The surface that the binder covered on its target, a beta-ketoacyl synthase N-terminal domain-containing protein from Pasteurellaceae, ran along an exposed strand and onto the helices and loops beside it. The binder, a 64-residue miniprotein, laid its first strand against the target's and rested a helix alongside. Every structure and outcome described here was predicted by computer, and none was measured.

Target sequence: MEVIAEFQVTEQLDDKTLRQRLKELGVDARRLSRFTQLALLGALNLREFVNGESAVYLGSNFNSPSKFYKMFNNLLQEHLPSPLDFMANINNAAVFQIAQSLDLQGAGIFLALEKHEMAKLFDLAELDLAPNQTALIGWVFEHPQQHQQDESCWWVVRGL

Starting binder sequence: MKRYIVFIRAKSFDEAVERLKKVFRVFSGDPEELRDFLKKIRSDDIVAGDDDDDRGVYMFPLEV

Here is the predicted structure of the unmutated complex.
Amino acid sequence: MEVIAEFQVTEQLDDKTLRQRLKELGVDARRLSRFTQLALLGALNLREFVNGESAVYLGSNFNSPSKFYKMFNNLLQEHLPSPLDFMANINNAAVFQIAQSLDLQGAGIFLALEKHEMAKLFDLAELDLAPNQTALIGWVFEHPQQHQQDESCWWVVRGL
Amino acid sequence: MKRYIVFIRAKSFDEAVERLKKVFRVFSGDPEELRDFLKKIRSDDIVAGDDDDDRGVYMFPLEV
Repeated sequence: MEVIAEFQVTEQLDDKTLRQRLKELGVDARRLSRFTQLALLGALNLREFVNGESAVYLGSNFNSPSKFYKMFNNLLQEHLPSPLDFMANINNAAVFQIAQSLDLQGAGIFLALEKHEMAKLFDLAELDLAPNQTALIGWVFEHPQQHQQDESCWWVVRGL
Repeated sequence: MKRYIVFIRAKSFDEAVERLKKVFRVFSGDPEELRDFLKKIRSDDIVAGDDDDDRGVYMFPLEV
């Protein structure tokens, strides 16, 4: 597996600036969570390296946005999330929004990981990718209080 | 024991399970644990799609 491109969001972006940057990339982000907006900003900057067959592998940790926490608690305590809760989380799921924005038909996988486990995203991509298939690999973290600690780090990889 | 949540965008439940097996191998590596996990997967896992795409998003709890 070969890394062919990378992009990292290095700016501290408030909500207004982040939304404006996404508008410049052709995305109306007004109804998207900040987590999804951070993910889109990273991934869309690599659009020239992907195609309709590309996959997406995204990781983030458990102290990320409250919507994933709600789904996690519902799954563990109620055994299944309600259909309505699931639909709401799909509309805000970053992998789904990236795939829709870039018209990707490949696999889309999100893993809730600790940051030190991030290499497992690359291990998964190496196992899952067909020869010459490209993929976006991303690490996104929305800090609950301090935007300067937000992360959106992205790579494009190709199966060999 | 660690707990993960896995979201898989796939065209069918069967495709989602095949990709979940790869996720499990990345984290576990133990064939006996993979076999036991697959026996616990419920047939009524959650599926969602949109009007113009038959793809669904599947959510799996994963313990390793």

Each variant carried one or two binder mutations and was compared with the parent, the best design up to that point.

M59→N, in the binder's second strand, was predicted to be harmful. The methionine had lain against the target's M71 and F86, whereas asparagine only grazed L84 and M87, and the binder shifted position. A short polar amide was probably a poor substitute on this greasy patch.

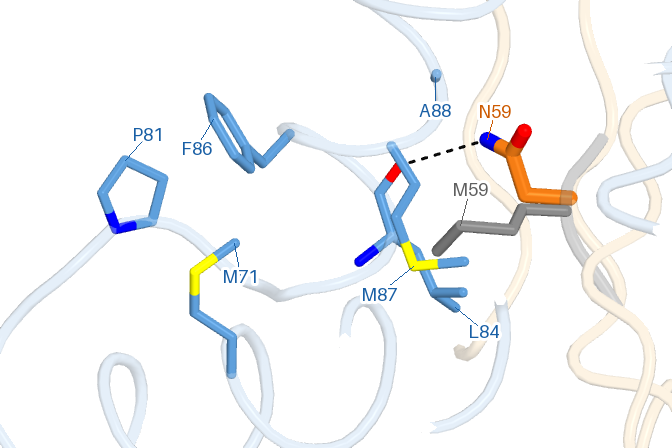
M59→N near the target's M71, L84, F86 and M87, with the old side chain gray, the new one orange and target residues blue. Each close-up shows one of several predicted models, with close polar atoms joined by dashes; the text goes by what most predictions agree on, which may be fewer bonds.

Together, R19→F and I46→M were predicted to be severely damaging. In the parent, helix residue R19 had touched the target's A107 and formed a salt bridge with D128, while I46, in a loop, had no stable contact. The variant could not be placed reliably. Phenylalanine cannot form a salt bridge, but the loop mutation may also have contributed.

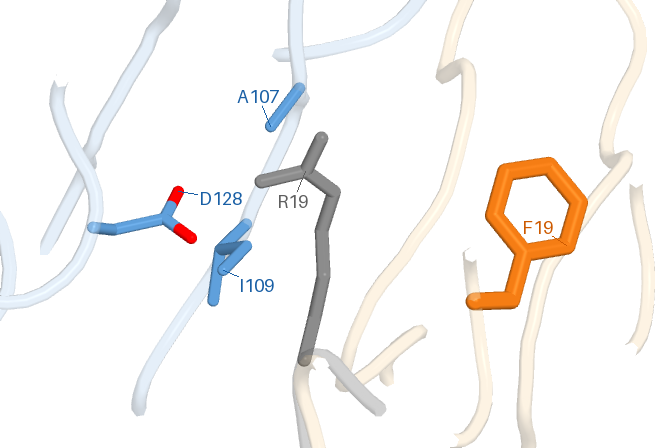
R19→F, overlaid on the parent's pose, beside the target's A107, I109 and D128.

The loop mutations D50→E and R55→M were predicted to be tolerated, with little change either way. Position 50 lost a glancing contact with the target's F96, and position 55 exchanged a hydrogen bond to Q105 for a light touch on Q105 and G106. Neither original contact seemed essential here, and the starting design remained the parent.

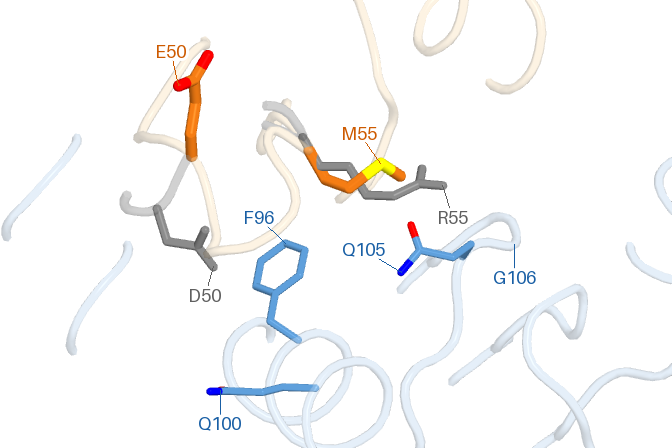
D50→E and R55→M with the target's F96, Q100, Q105 and G106.

Combining R9→K with K22→Y was predicted to be very harmful. R9, in the first strand, had lain against the target's A99 and G108, paired with the G108 backbone and hydrogen-bonded to the backbone of L104. K22, in the helix, had touched L127 and formed a salt bridge with D128. With no trustworthy pose for the variant, the cost could not be assigned to either mutation.

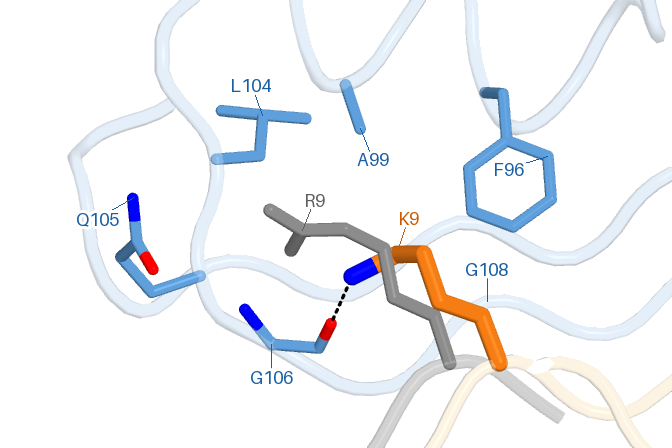
R9→K near the target's F96, A99, L104 and G108.

R9→Y was predicted to be advantageous. Tyrosine gave up the bond to the target's L104 but kept the contacts with A99 and G108, set its ring against F96 and hydrogen-bonded to Q100. The binder's loop also engaged: D50 met F96, D53 bonded to Q100, and R55 took over the bond to the L104 backbone. A largely nonpolar side chain apparently suited the site beside F96, and this variant became the parent.

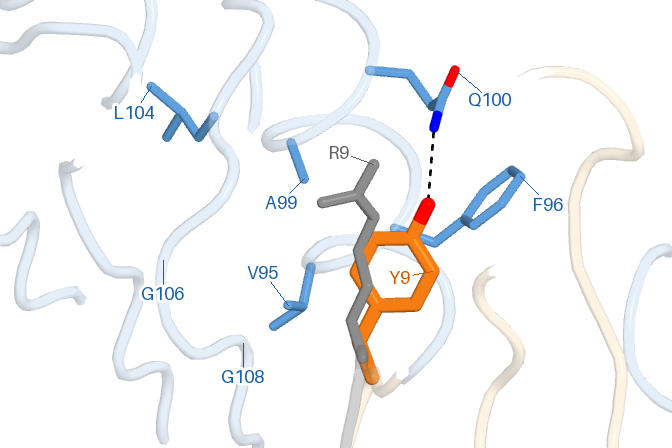
R9→Y among the target's F96, A99, Q100, L104 and G108.

For Y9→R with R19→K, the predicted effect was damaging. Lysine preserved the contacts of position 19, including the salt bridge to the target's D128. Arginine at position 9 still touched F96 and reclaimed L104 from the binder's R55, while the bonds from positions 9 and 53 to Q100 disappeared. This pointed toward the reversion as the cause, although the lysine was not tested alone.

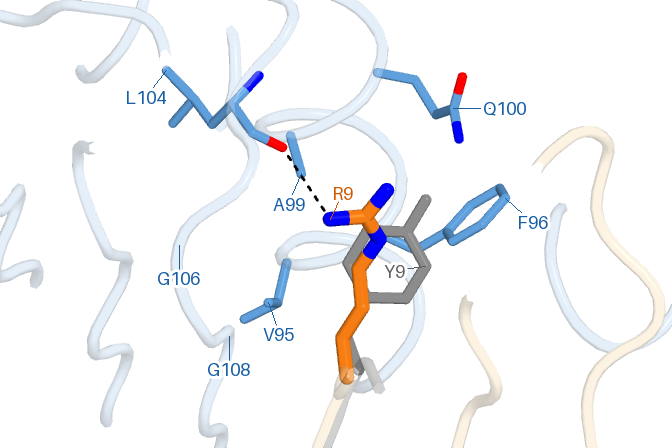
Y9→R among the target's F96, A99, Q100, L104 and G108.

Y9→L and G49→W were jointly predicted to be helpful. Leucine kept the contact with the target's F96 and the backbone pairing with G108, while giving up A99 and the hydrogen bond to Q100. Tryptophan, at a loop position that had made no lasting contact, just brushed I90. The tyrosine's hydrogen bond thus appeared dispensable, but either mutation could have supplied the gain. Both were carried into the new parent.

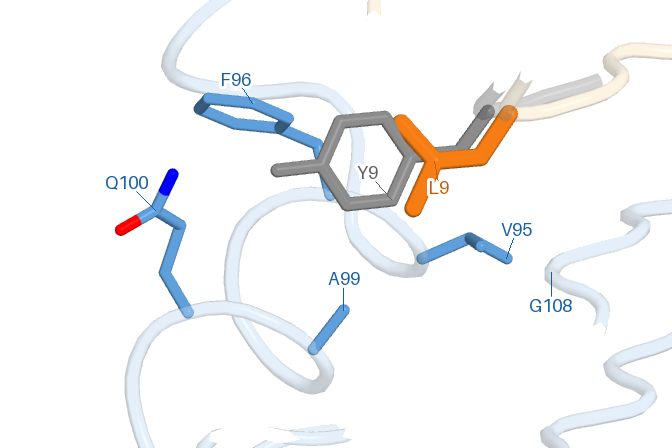
Y9→L beside the target's V95, F96, A99, Q100 and G108.

L9→R was predicted to be highly damaging. Arginine still paired with the target's G108, but it lost F96, as did the binder's D50 and D53. New contact between the binder's W49 and the target's M87 did not compensate. Since the tryptophan was present in both designs, this comparison showed a clear preference for leucine over arginine, plausibly because it covered F96 without bringing a charge.

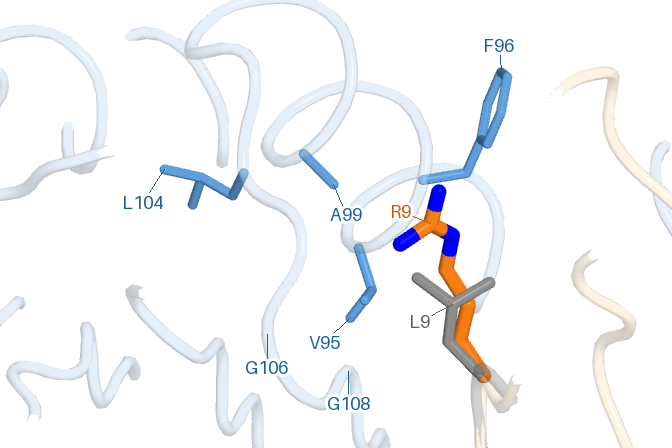
L9→R near the target's V95, F96, A99 and G108.

The pair I5→P and D44→G was predicted to be very harmful. I5, in the first strand, had touched the target's P65 and hydrogen-bonded to the backbone of A112. Proline met F62, F68, Y69 and A112 but lacked that bond, and the neighboring binder residue Y4 lost its packing against L113 and E117. Loop position 44 had no persistent contact before or after.

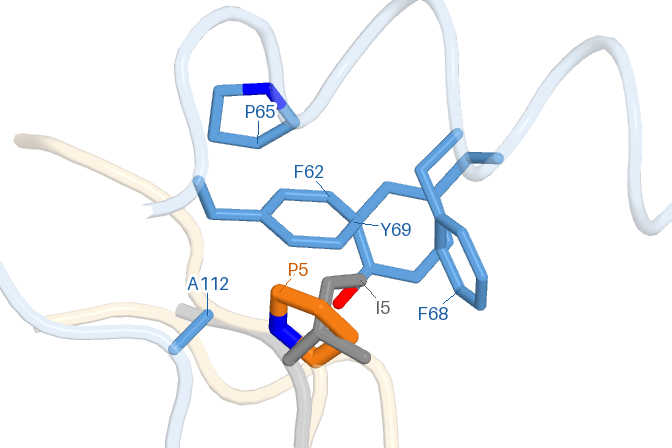
I5→P with the target's F62, P65, F68, Y69 and A112.

On its own, I5→P was also predicted to be strongly harmful, so the glycine was not needed for a large loss. This time proline touched the target's P65, F68 and A112 and retained a backbone bond to A112, while the binder's D50 and D53 left F96. Proline has no amide hydrogen and restricts the backbone, so it may have strained the paired strand even where local contacts survived.

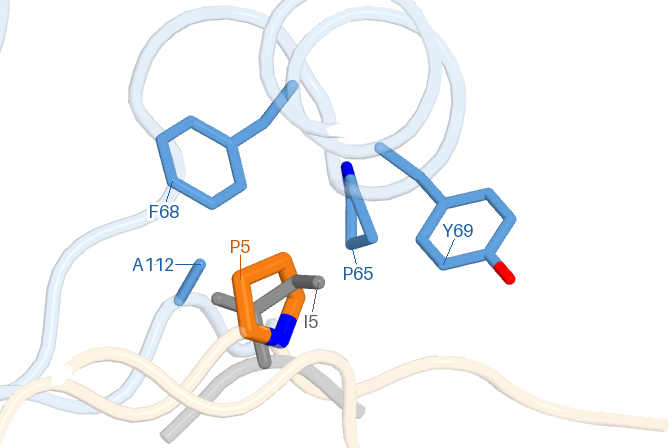
I5→P with the target's P65, F68, Y69 and A112.

R55→F was predicted to be severely damaging. In this parent, the arginine lay against the target's Q105 and donated a hydrogen bond to the L104 backbone, which a phenyl ring cannot do. The variant's placement was uncertain. Methionine had been tolerated here while the binder's R9 still held L104, so R55 may have mattered more once it inherited that bond, or the rigid ring may simply have fitted badly.

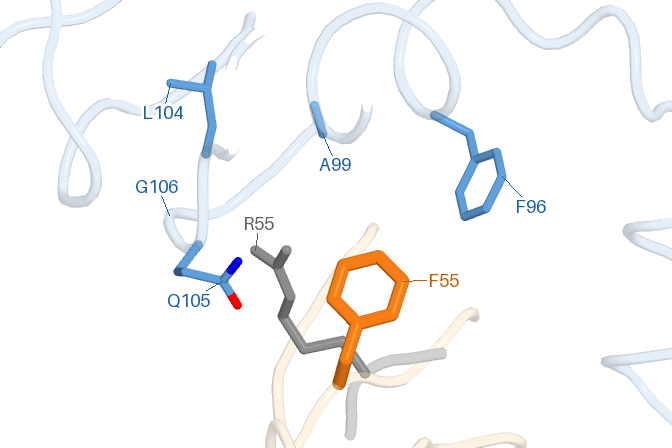
R55→F near the target's F96, L104, Q105 and G106.

Enlarging a ring in the first strand, with F7→W, was predicted to be harmful. Phenylalanine had touched the target's F68 and F110. Tryptophan kept F110 and the backbone pairing with it, but traded F68 for A93, and the binder's D50 and D53 lost F96. The larger ring probably fitted this aromatic site less well.

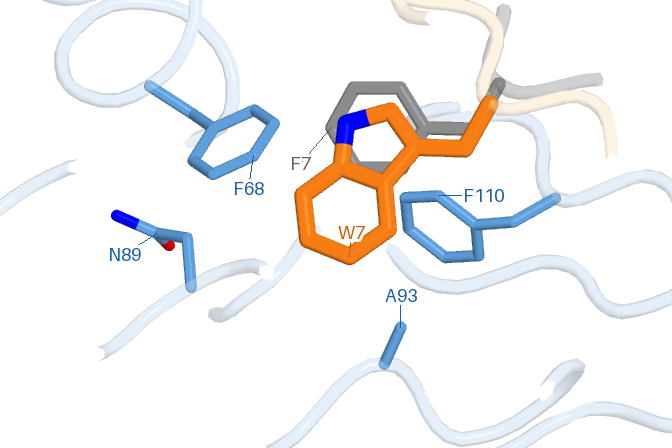
F7→W among the target's F68, N89, A93 and F110.

A variant carrying V6→E and R25→K was predicted to be highly damaging. V6 had rested on the target's L111. Glutamate instead met F68 and F110 and paired with the F110 backbone, as the binder's F7 had done, suggesting that the strand had slipped out of register and placed a charge among aromatic rings. In the helix, lysine barely reached L127, which arginine had lain against. The two effects were not separated.

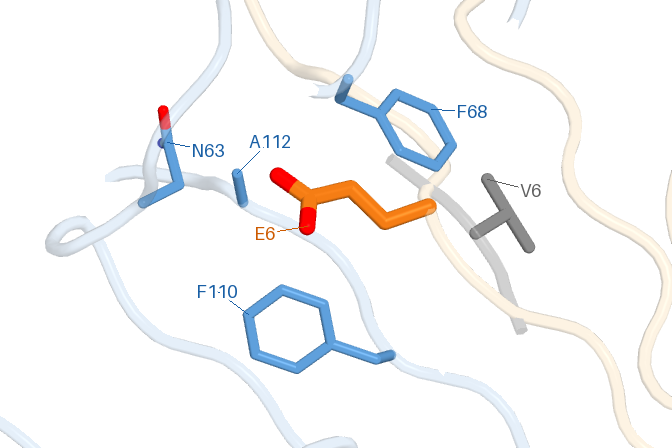
V6→E, with the old binder overlaid on the new pose, near the target's F68, F110 and A112.

The prediction for F7→I with R25→V was very harmful as well. Isoleucine retained the contacts with the target's F68 and F110, including the backbone pairing, but valine lost L127 and the binder moved. Poorer filling of the aromatic site or a loosened helix could each have been responsible.

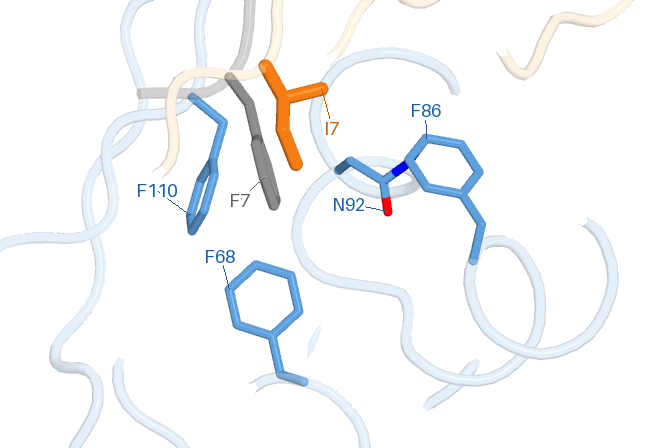
F7→I with the target's F68, F86, N92 and F110.

I46→Y was predicted to be strongly damaging. The isoleucine had made no regular contact with the target, and tyrosine only skimmed L75, while the binder's D50 and D53 came away from F96. The local contacts did not explain so large a loss, though the tyrosine may have disturbed the binder's own loop.

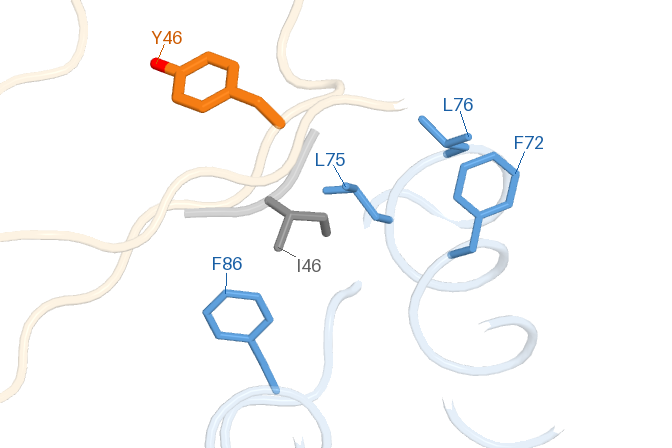
I46→Y near the target's F72, L75, L76 and F86.

L9→N was predicted to be very harmful. Asparagine kept the pairing with the target's G108 and gained a hydrogen bond to N92, but both it and the binder's D53 lost F96. As with arginine, polar chemistry seemed a poor replacement for nonpolar contact with that ring.

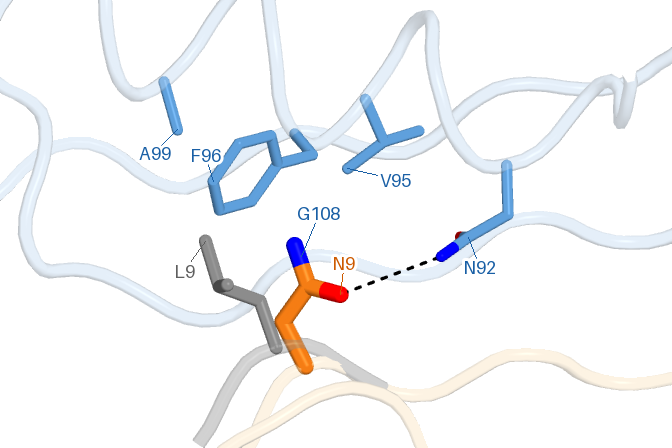
L9→N beside the target's N92, F96, A99 and G108.

Together, I46→Y and R55→S were predicted to be severely damaging, and no dependable pose emerged. Serine was probably too short to reproduce the arginine's contacts with the target's L104 and Q105. However, I46→Y had already been very costly alone, so the serine's own effect remained unknown.

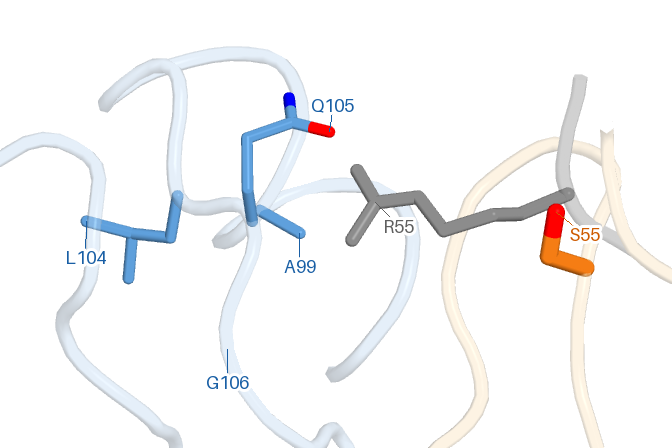
R55→S, overlaid on the parent's pose, near the target's A99, L104, Q105 and G106.

The best design overall was the Y9→L, G49→W variant, which differed from the start by R9→L and G49→W. Its predicted binding was far better than the starting design's, and its interface was modelled with confidence.

Final binder sequence: MKRYIVFILAKSFDEAVERLKKVFRVFSGDPEELRDFLKKIRSDDIVAWDDDDDRGVYMFPLEV

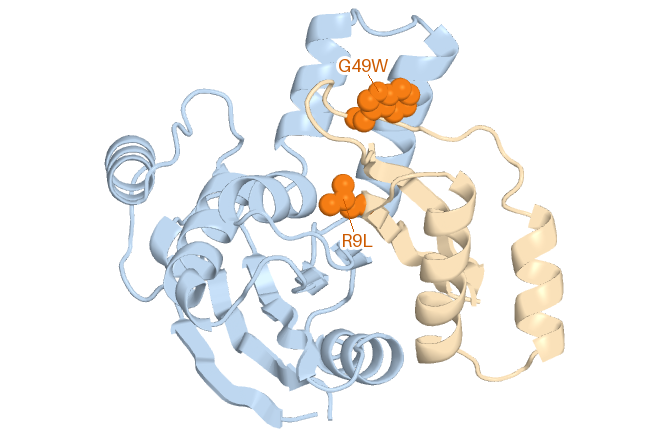
The final complex, with the target pale blue, the binder pale orange and the side chains that differ from the start shown as orange spheres.

The predictions favored a binder whose positions 5, 7 and 9 paired with the target's backbone at A112, F110 and G108. Along that strand they favored isoleucine over proline at 5, phenylalanine at 7 against F68 and F110, and a hydrophobic residue at 9, leucine or tyrosine, against F96. V6 rested on the target's L111, and tryptophan at 49 accompanied a gain without being shown to cause it.

Around this core, the preferred design kept methionine at 59 against the target's nonpolar surface and arginine at 55 reaching the L104 backbone. Its helix offered R19 and K22 to the target's D128 and R25 to L127, although these positions were only changed alongside others. The predictions argued against charged or small polar residues at 9, asparagine at 59, tryptophan at 7, phenylalanine at 55 and tyrosine at 46, and they counseled caution with a charge at 6.